Client: The target is a KH domain-containing protein from an Acidimicrobiaceae bacterium.

Target sequence: MSDEQDFNTVEPEPTQAINLLTYLGHSMVSANEAVEVEWTRTGNTVKFTVYVPSADMGKVIGKGGRIANAIRTLVRVAGAKDGVETSVEFSEAR

Starting minibinder: SRRRYVPSPPVRLPNGETVGRVRVVDESYEEALRSLKPDRAVARALYETGRALLRALREDGREGSRQYRAVARLVAAMRRALQ

The two are predicted to dock like this:
Amino acid sequence: MSDEQDFNTVEPEPTQAINLLTYLGHSMVSANEAVEVEWTRTGNTVKFTVYVPSADMGKVIGKGGRIANAIRTLVRVAGAKDGVETSVEFSEAR
Amino acid sequence: SRRRYVPSPPVRLPNGETVGRVRVVDESYEEALRSLKPDRAVARALYETGRALLRALREDGREGSRQYRAVARLVAAMRRALQ
Repeated sequence: MSDEQDFNTVEPEPTQAINLLTYLGHSMVSANEAVEVEWTRTGNTVKFTVYVPSADMGKVIGKGGRIANAIRTLVRVAGAKDGVETSVEFSEAR
Repeated sequence: SRRRYVPSPPVRLPNGETVGRVRVVDESYEEALRSLKPDRAVARALYETGRALLRALREDGREGSRQYRAVARLVAAMRRALQ
């Protein structure tokens, strides 16, 4: 019974969206800082939370929120390839 | 510092949700971009949306930033995929 792998009931991760968001997320912080992306999938919906140091939050949000919105659009395009709907939140790193 | 990220295995919660986490401690490089394998329609959308993001970053005065360079690399990669 070593072949039963039901513990992973959501087989495909939203890999395109994850890879894109982690790539963009790292670009938004200082080179020596870590960025953390948490995702929660329910069915075909994936909620991302990107944890960003407070000092870098302005870079992420941008004037009028337009950088954050563009990132959300990019992730939505990538998520469509993964077969998922996405939302992206940006939070201060703990 | 050549590591791009340190992924954790996803965990299924009792309520049916699946949770995953990726911690990125190093520079994102061509490896991350190569892992994006979009079809032509997706590559076109990423290319056009990425260009819009470059314009927004430029308008915010960030043309010399790491952020601008990262998006420029994404745009270039998508342009190559469309050729």

Consultant: Every structure and binding verdict here comes from computation, not measurement.

Client: The first candidate is S35G+A56R. In the binder, S35 of helix 1 hydrogen-bonds to target Q16 and N19, and A56 of helix 2 rests against target R66. Is predicted binding stronger or weaker?

Consultant: Neither; it is predicted to be about equal, so the start remains the parent sequence. G35 bonds to both partners through its backbone, which may make the serine side chain dispensable. R56 still lies against target R66.

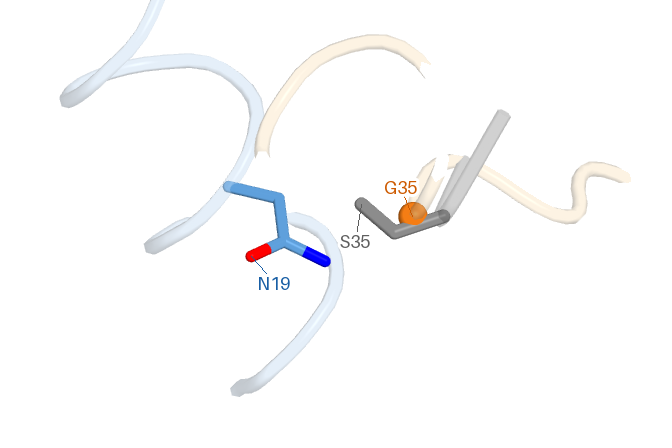
S35G beside target N19, with the old side chain gray, the new one orange and target residues blue. These views use one predicted model apiece and draw its polar contacts as dashes; a bond that most other predictions lack is treated as absent in the text.

Client: I'm considering ordering R21E+A45V. R21, on strand 2, forms salt bridges with target E36 and E38, while A45 in helix 2 touches target V77. Should I expect better or worse binding?

Consultant: Worse; predicted binding drops. V45 keeps its contact, but E21 puts a negative charge beside both target glutamates, so repulsion is the likely cause.

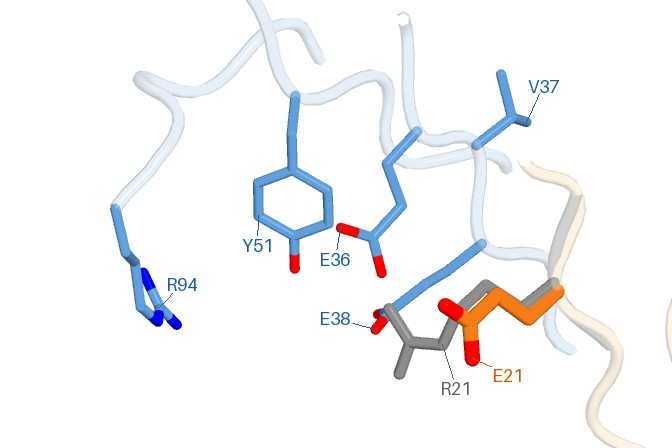
R21E with target E36, V37, E38, Y51 and R94.

Client: Next is R12N+T18A+V19N+E27Y. R12 has no stable partner, T18 meets target W39 and R41, V19 touches target T40, and E27 grazes target H26. Is this a gain in affinity?

Consultant: No, predicted affinity is essentially unchanged. A18 retains the backbone bond to target R41, N19 hydrogen-bonds to target T40, and Y27 reaches target T22, Y23 and H26. Strand pairing relies on the backbone, which probably explains the tolerance at 18 and 19.

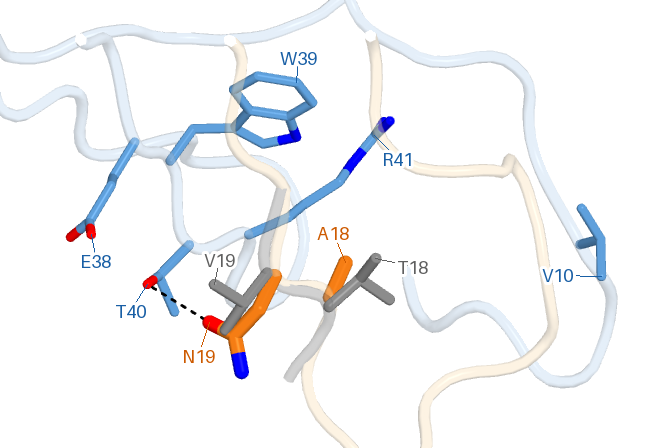
T18A+V19N with target V10, E38, W39, T40 and R41.

Client: Can K37D+Q67A be regarded as beneficial? Loop residue K37 bonds through its backbone to target Q16. Q67, in helix 3, touches target M28 and bonds to the backbone of target K59.

Consultant: Yes, it is predicted to help, and it becomes the parent sequence. D37 keeps the backbone bond and A67 stays against target M28. Binder L57 now reaches that methionine too, and binder R62 takes over the bond to target K59. A small nonpolar residue may let the helices settle closer, though neither substitution is tested alone.

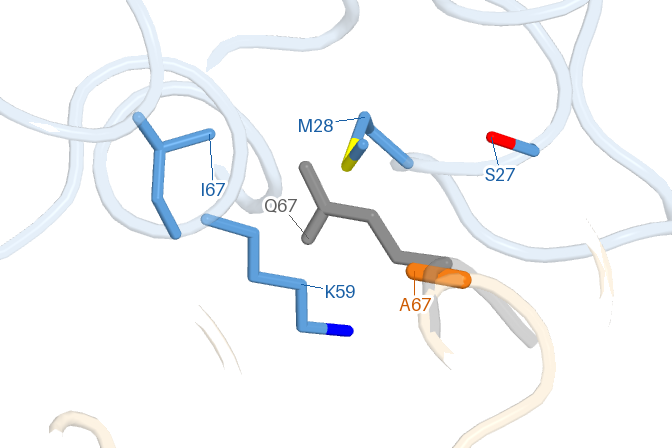
Q67A with target S27, M28, K59 and I67.

Client: In R23A+D26E+L33E+D60T, the original R23 and D26 only brush the target. L33 in helix 1 contacts target Y23, and D60 in helix 2 bonds to target K63 and pairs with target R66. Should this count as a gain of binding?

Consultant: No, it loses predicted binding. E33 leaves the tyrosine and T60 only skims target K63. Placing a charge where leucine covers an aromatic ring plausibly hurts, but the blame may be shared.

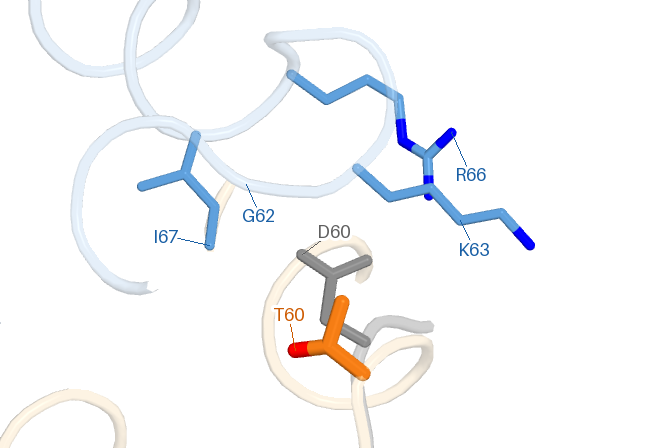
D60T with target G62, K63, R66 and I67.

Client: Does R21H+G50Y outperform the parent sequence? R21 has its salt bridges to target E36 and E38, and G50 in helix 2 lies just within reach of target L74.

Consultant: No, it is predicted to underperform by a wide margin. H21 hydrogen-bonds to target E36 without the salt bridges, and Y50 presses on target L74. Helix 1 loses contacts with target N19 and Y23, suggesting that a ring in place of glycine may wedge the surfaces apart.

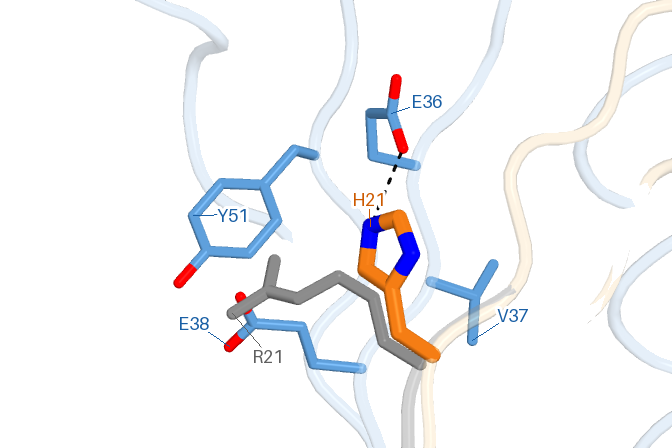
R21H with target E36, V37, E38 and Y51.

Client: Now L33D+R62K+V71Y+L74I. L33 touches target Y23 and loop residue R62 bonds to target K59. In helix 3, V71 grazes target L24 and M28, and binder L74 meets target L20. Stronger or weaker?

Consultant: Far weaker in the prediction, with no reliable placement of the binder, so there are no new contacts to read. A charge beside target Y23 and crowding from Y71 are both possible causes.

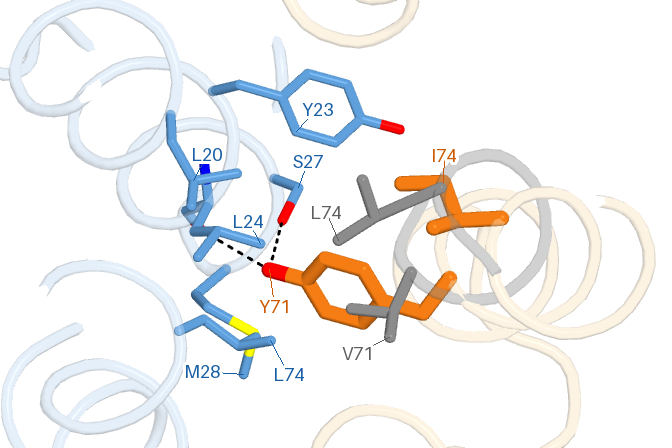
V71Y+L74I with target L20, Y23, L24, S27, M28 and L74.

Client: Suppose I order V25N+L53V. Loop residue V25 touches target A34, and L53 in helix 2 sits among target I67, A70 and L74. Would it bind better or worse?

Consultant: Worse; modelled binding falls. N25 makes only glancing contacts, and V53 retains just target A70. Valine seems too short to fill this hydrophobic patch, although the loop change may contribute.

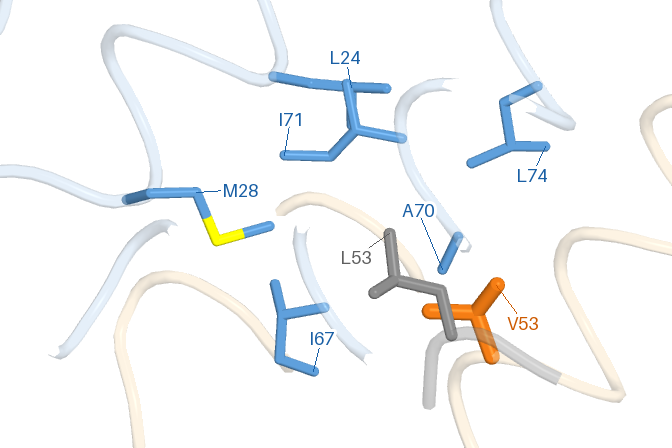
L53V with target L24, M28, I67, A70, I71 and L74.

Client: Does V24Y+D37E+L46Y+L74F raise affinity? V24 pairs with the backbone of target V35 and touches target T22 and H26, and D37 bonds to target Q16. L46 contacts target L74 and V77, while binder L74 meets target L20.

Consultant: No, computed affinity stays about level. Y24 loses the strand pairing and E37 disengages, whereas Y46 reaches target L20, V77 and A78, and F74 touches target L20 and L74. The aromatic packing may offset the losses.

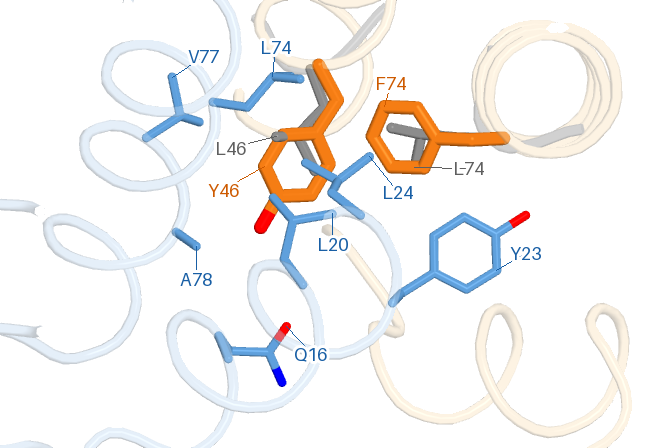
L46Y+L74F with target Q16, L20, Y23, L24, L74, V77 and A78.

Client: Is Y5F+N15S+S35G+T49R beneficial for engaging the target? Y5 and S35 hydrogen-bond to target N19, N15 has no lasting contact, and T49 in helix 2 lies on target T73 and L74.

Consultant: Yes, the prediction improves, and this becomes the parent sequence. F5 grazes target T22, S15 stays free, G35 makes backbone bonds to target Q16 and N19, and R49 keeps threonine's partners. Helix 1 gains contacts with target T22 and S27, so it may sit more snugly, but the contacts single out no substitution.

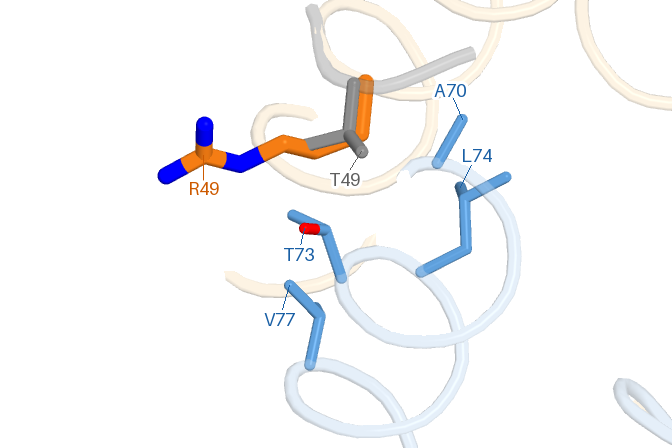
T49R with target A70, T73, L74 and V77.

Client: Take T18I+A32T+L57V+D60N. T18 meets target W39 and R41; A32 in helix 1 touches target N19, T22 and Y23; L57 in helix 2 contacts target M28 and I67; and D60 holds target K63 and R66. Is it a gain-of-binding variant?

Consultant: No, the predicted effect is neutral. I18 and V57 keep their partners, while T32 retains only target Y23. N60 gives up the salt bridge but still bonds to target K63 and adds packing on target G62 and I67, so the charge appears optional.

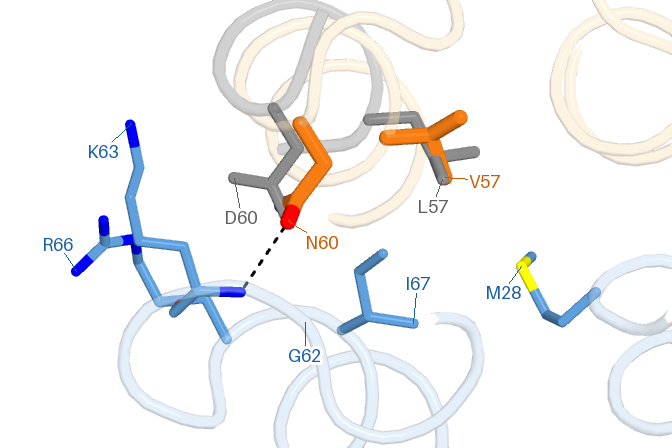
D60N+L57V with target M28, G62, K63, R66 and I67.

Client: Is it fair to say R21P+A32M beats the parent sequence? It replaces the arginine pairing with target E36 and E38, and the alanine against target N19, T22 and Y23.

Consultant: No, predicted performance is on par. P21 only brushes target V37 and W39, and M32 leans on target Y23. The salt bridges thus look expendable, which points toward repulsion in the earlier R21E candidate and toward G50Y in the R21H one.

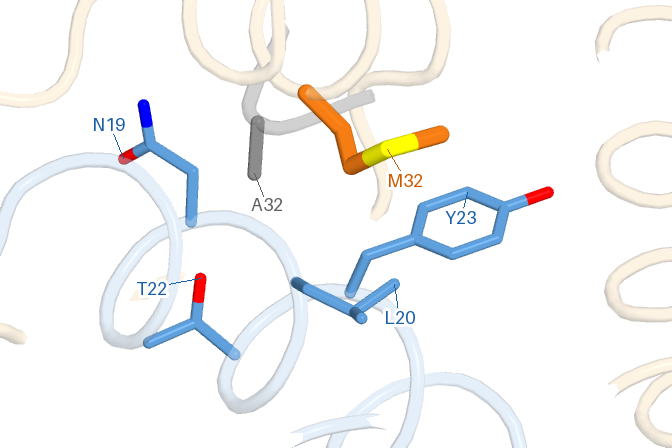
A32M with target N19, L20, T22 and Y23.

Client: V24F+D60E changes the valine against target T22, H26 and V35, and the aspartate holding target K63 and R66. Which word fits, stronger or weaker?

Consultant: Neither; expected binding is about equal. F24 keeps only target H26. E60 bonds to target K63 and touches target G62 and I67, without the salt bridge. The end of the strand pairing again seems able to loosen at little cost.

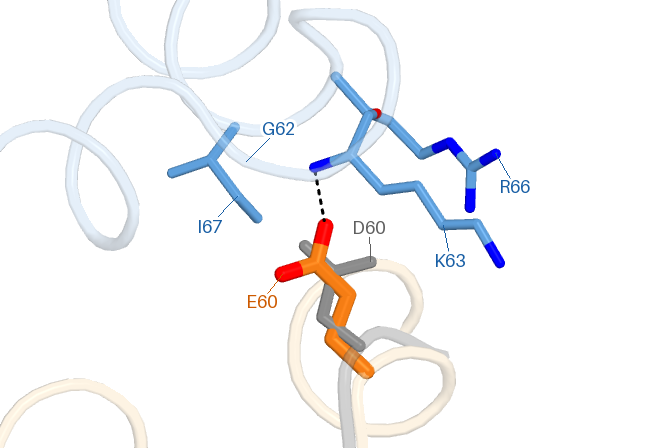
D60E with target G62, K63, R66 and I67.

Client: I'm weighing an order for R49Y+A56I. R49 lies on target T73 and L74, and A56 on target R66. Better or worse?

Consultant: Neither, it is predicted to bind about the same. Both replacements keep those partners, and Y49 adds target V77. These helix 2 sites apparently have room for larger side chains without necessarily rewarding them.

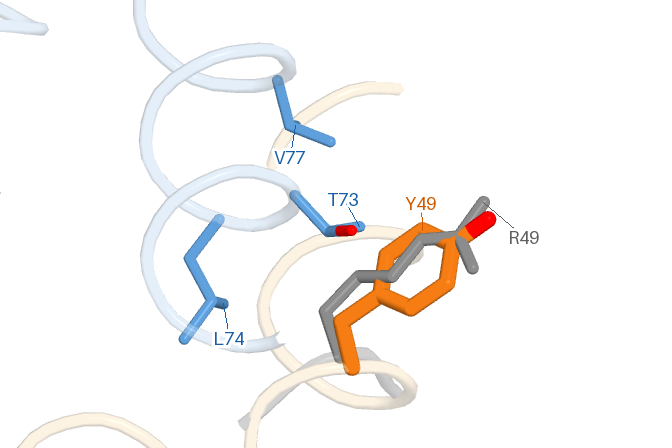
R49Y with target T73, L74 and V77.

Client: Is Y29L+A56R a gain-of-affinity pair? Y29 in helix 1 touches target Y23, H26 and S27, and A56 touches target R66.

Consultant: Yes, predicted affinity improves, making this the parent sequence. L29 and R56 keep the same partners and binder D26 gains target A31, while some contacts with target K81 disappear. Since A56R comes out neutral alongside S35G, a better fit by leucine is plausible, but the backgrounds differ and the contacts don't settle it.

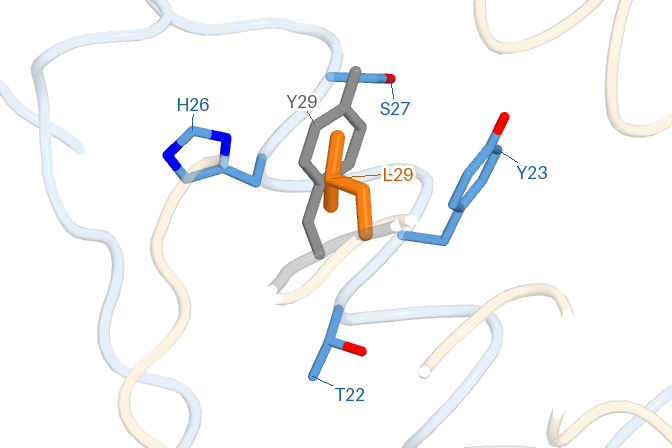
Y29L with target T22, Y23, H26 and S27.

Client: Can R4M+R66M be called beneficial? R4 has no stable partner. Binder R66, in helix 3, hydrogen-bonds to the backbone of target H26, S27 and V29.

Consultant: No, it is predicted to be detrimental. M4 stays unengaged, and M66 rests on target H26, S27 and A31 with no hydrogen bonds. Arginine can donate to the exposed carbonyls at a helix end and methionine cannot, which probably explains the drop.

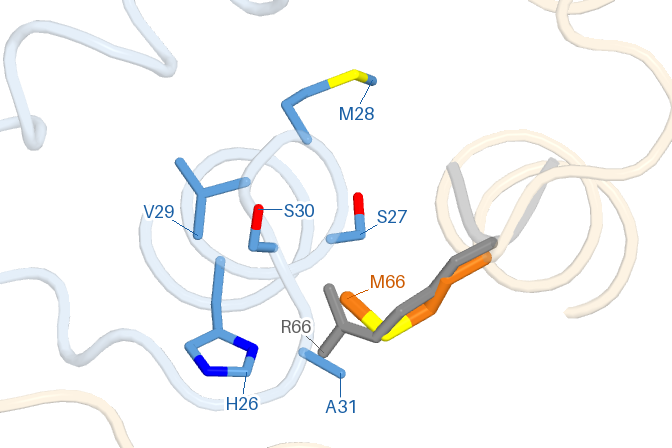
R66M with target H26, S27, M28, V29, S30 and A31.

Client: Does R56M+R73F gain binding? R56 lies against target R66, and R73 in helix 3 just reaches target Y23.

Consultant: No, it loses binding in the model. M56 touches target R66, I67 and A70, while F73 still only grazes the tyrosine. Binder contacts with target H26, A31 and V35 fade, but the cause is unclear. More local packing does not guarantee a better design.

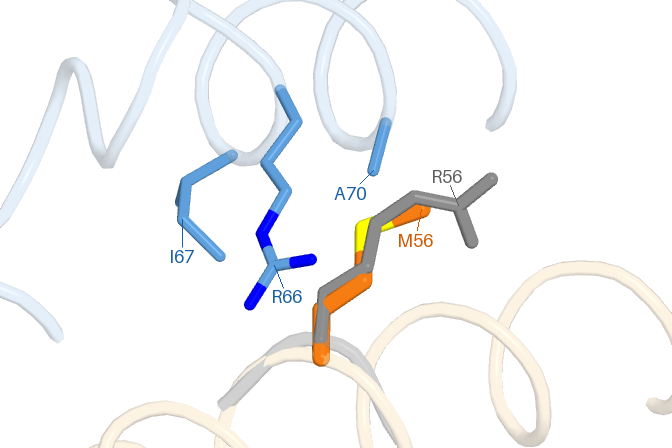
R56M with target R66, I67 and A70.

Client: Would V19Y+A45D+R49I+D60A outperform the parent sequence? V19 touches target T40, A45 target V77, R49 target T73 and L74, and D60 target K63 and R66.

Consultant: No, it is predicted to do far worse, and the binder shifts. Y19 bonds to target E38, D45 and I49 slide toward target A70, A60 disengages, and binder V24 loses its strand pairing. Aspartate may be driven away from hydrophobic target V77, though its effect is not isolated.

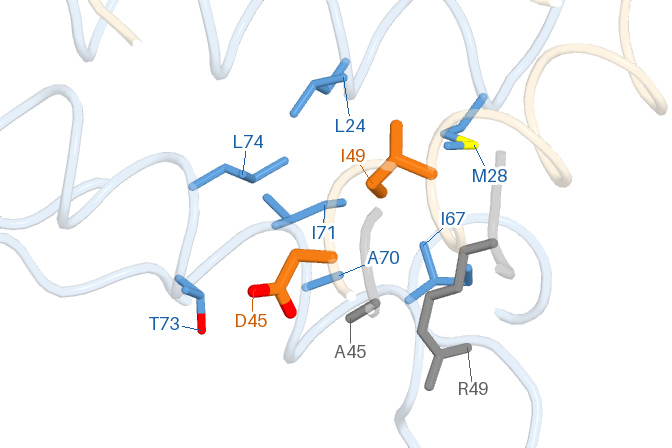
R49I+A45D, with the old binder laid onto the new pose, near target I67, A70, I71, T73 and L74.

Client: A45F+D60S replaces the alanine on target V77 and the aspartate on target K63 and R66. Stronger or weaker?

Consultant: Neither; predicted binding is about equal. F45 stays on target V77, and S60 makes no lasting contact. Unless phenylalanine compensates, D60 is dispensable, suggesting that the losses with D60T and D60A owe more to their accompanying substitutions.

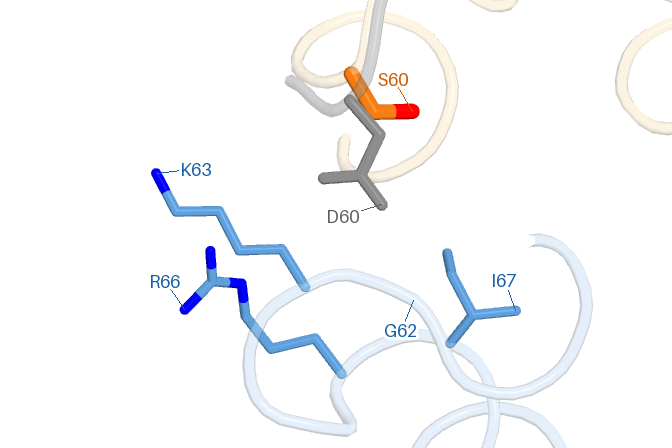
D60S with target G62, K63, R66 and I67.

Client: Which design is best overall?

Consultant: The one carrying K37D+Q67A, Y5F+N15S+S35G+T49R and Y29L+A56R. It is predicted to bind far better than the start, with a confidently modelled interface.

Final sequence: SRRRFVPSPPVRLPSGETVGRVRVVDESLEEALRGLDPDRAVARALYERGRALLRRLREDGREGSRAYRAVARLVAAMRRALQ

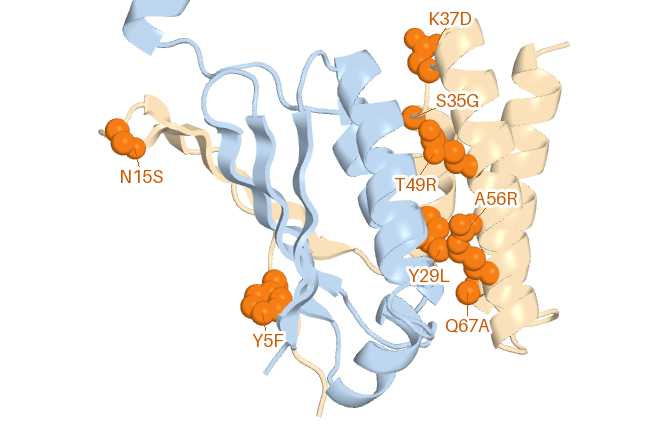
The final complex, with the target pale blue, the binder pale orange and side chains that differ from the start as orange spheres.

Client: What does this target want from a binder?

Consultant: The predictions favor a strand, binder residues 18 to 24, paired along the backbone of target V35 to R41, with helices covering the target's hydrophobic face. That means nonpolar side chains at binder 29 and 33 against target Y23, at 45 and 46 against target V77, at 57 against target M28, and at 74 against target L20. They favor leucine at 53, small residues at 50 and 67, and arginine at binder 66 to bond to the target backbone. Binder positions 24, 32, 49 and 60 accept some variety.

They disfavor acidic residues at binder 21, 33 and 45, tyrosine at 50 or 71, a shorter side chain at 53, and loss of the hydrogen-bond donors at 66. Because every candidate combines substitutions, each of these preferences remains an inference.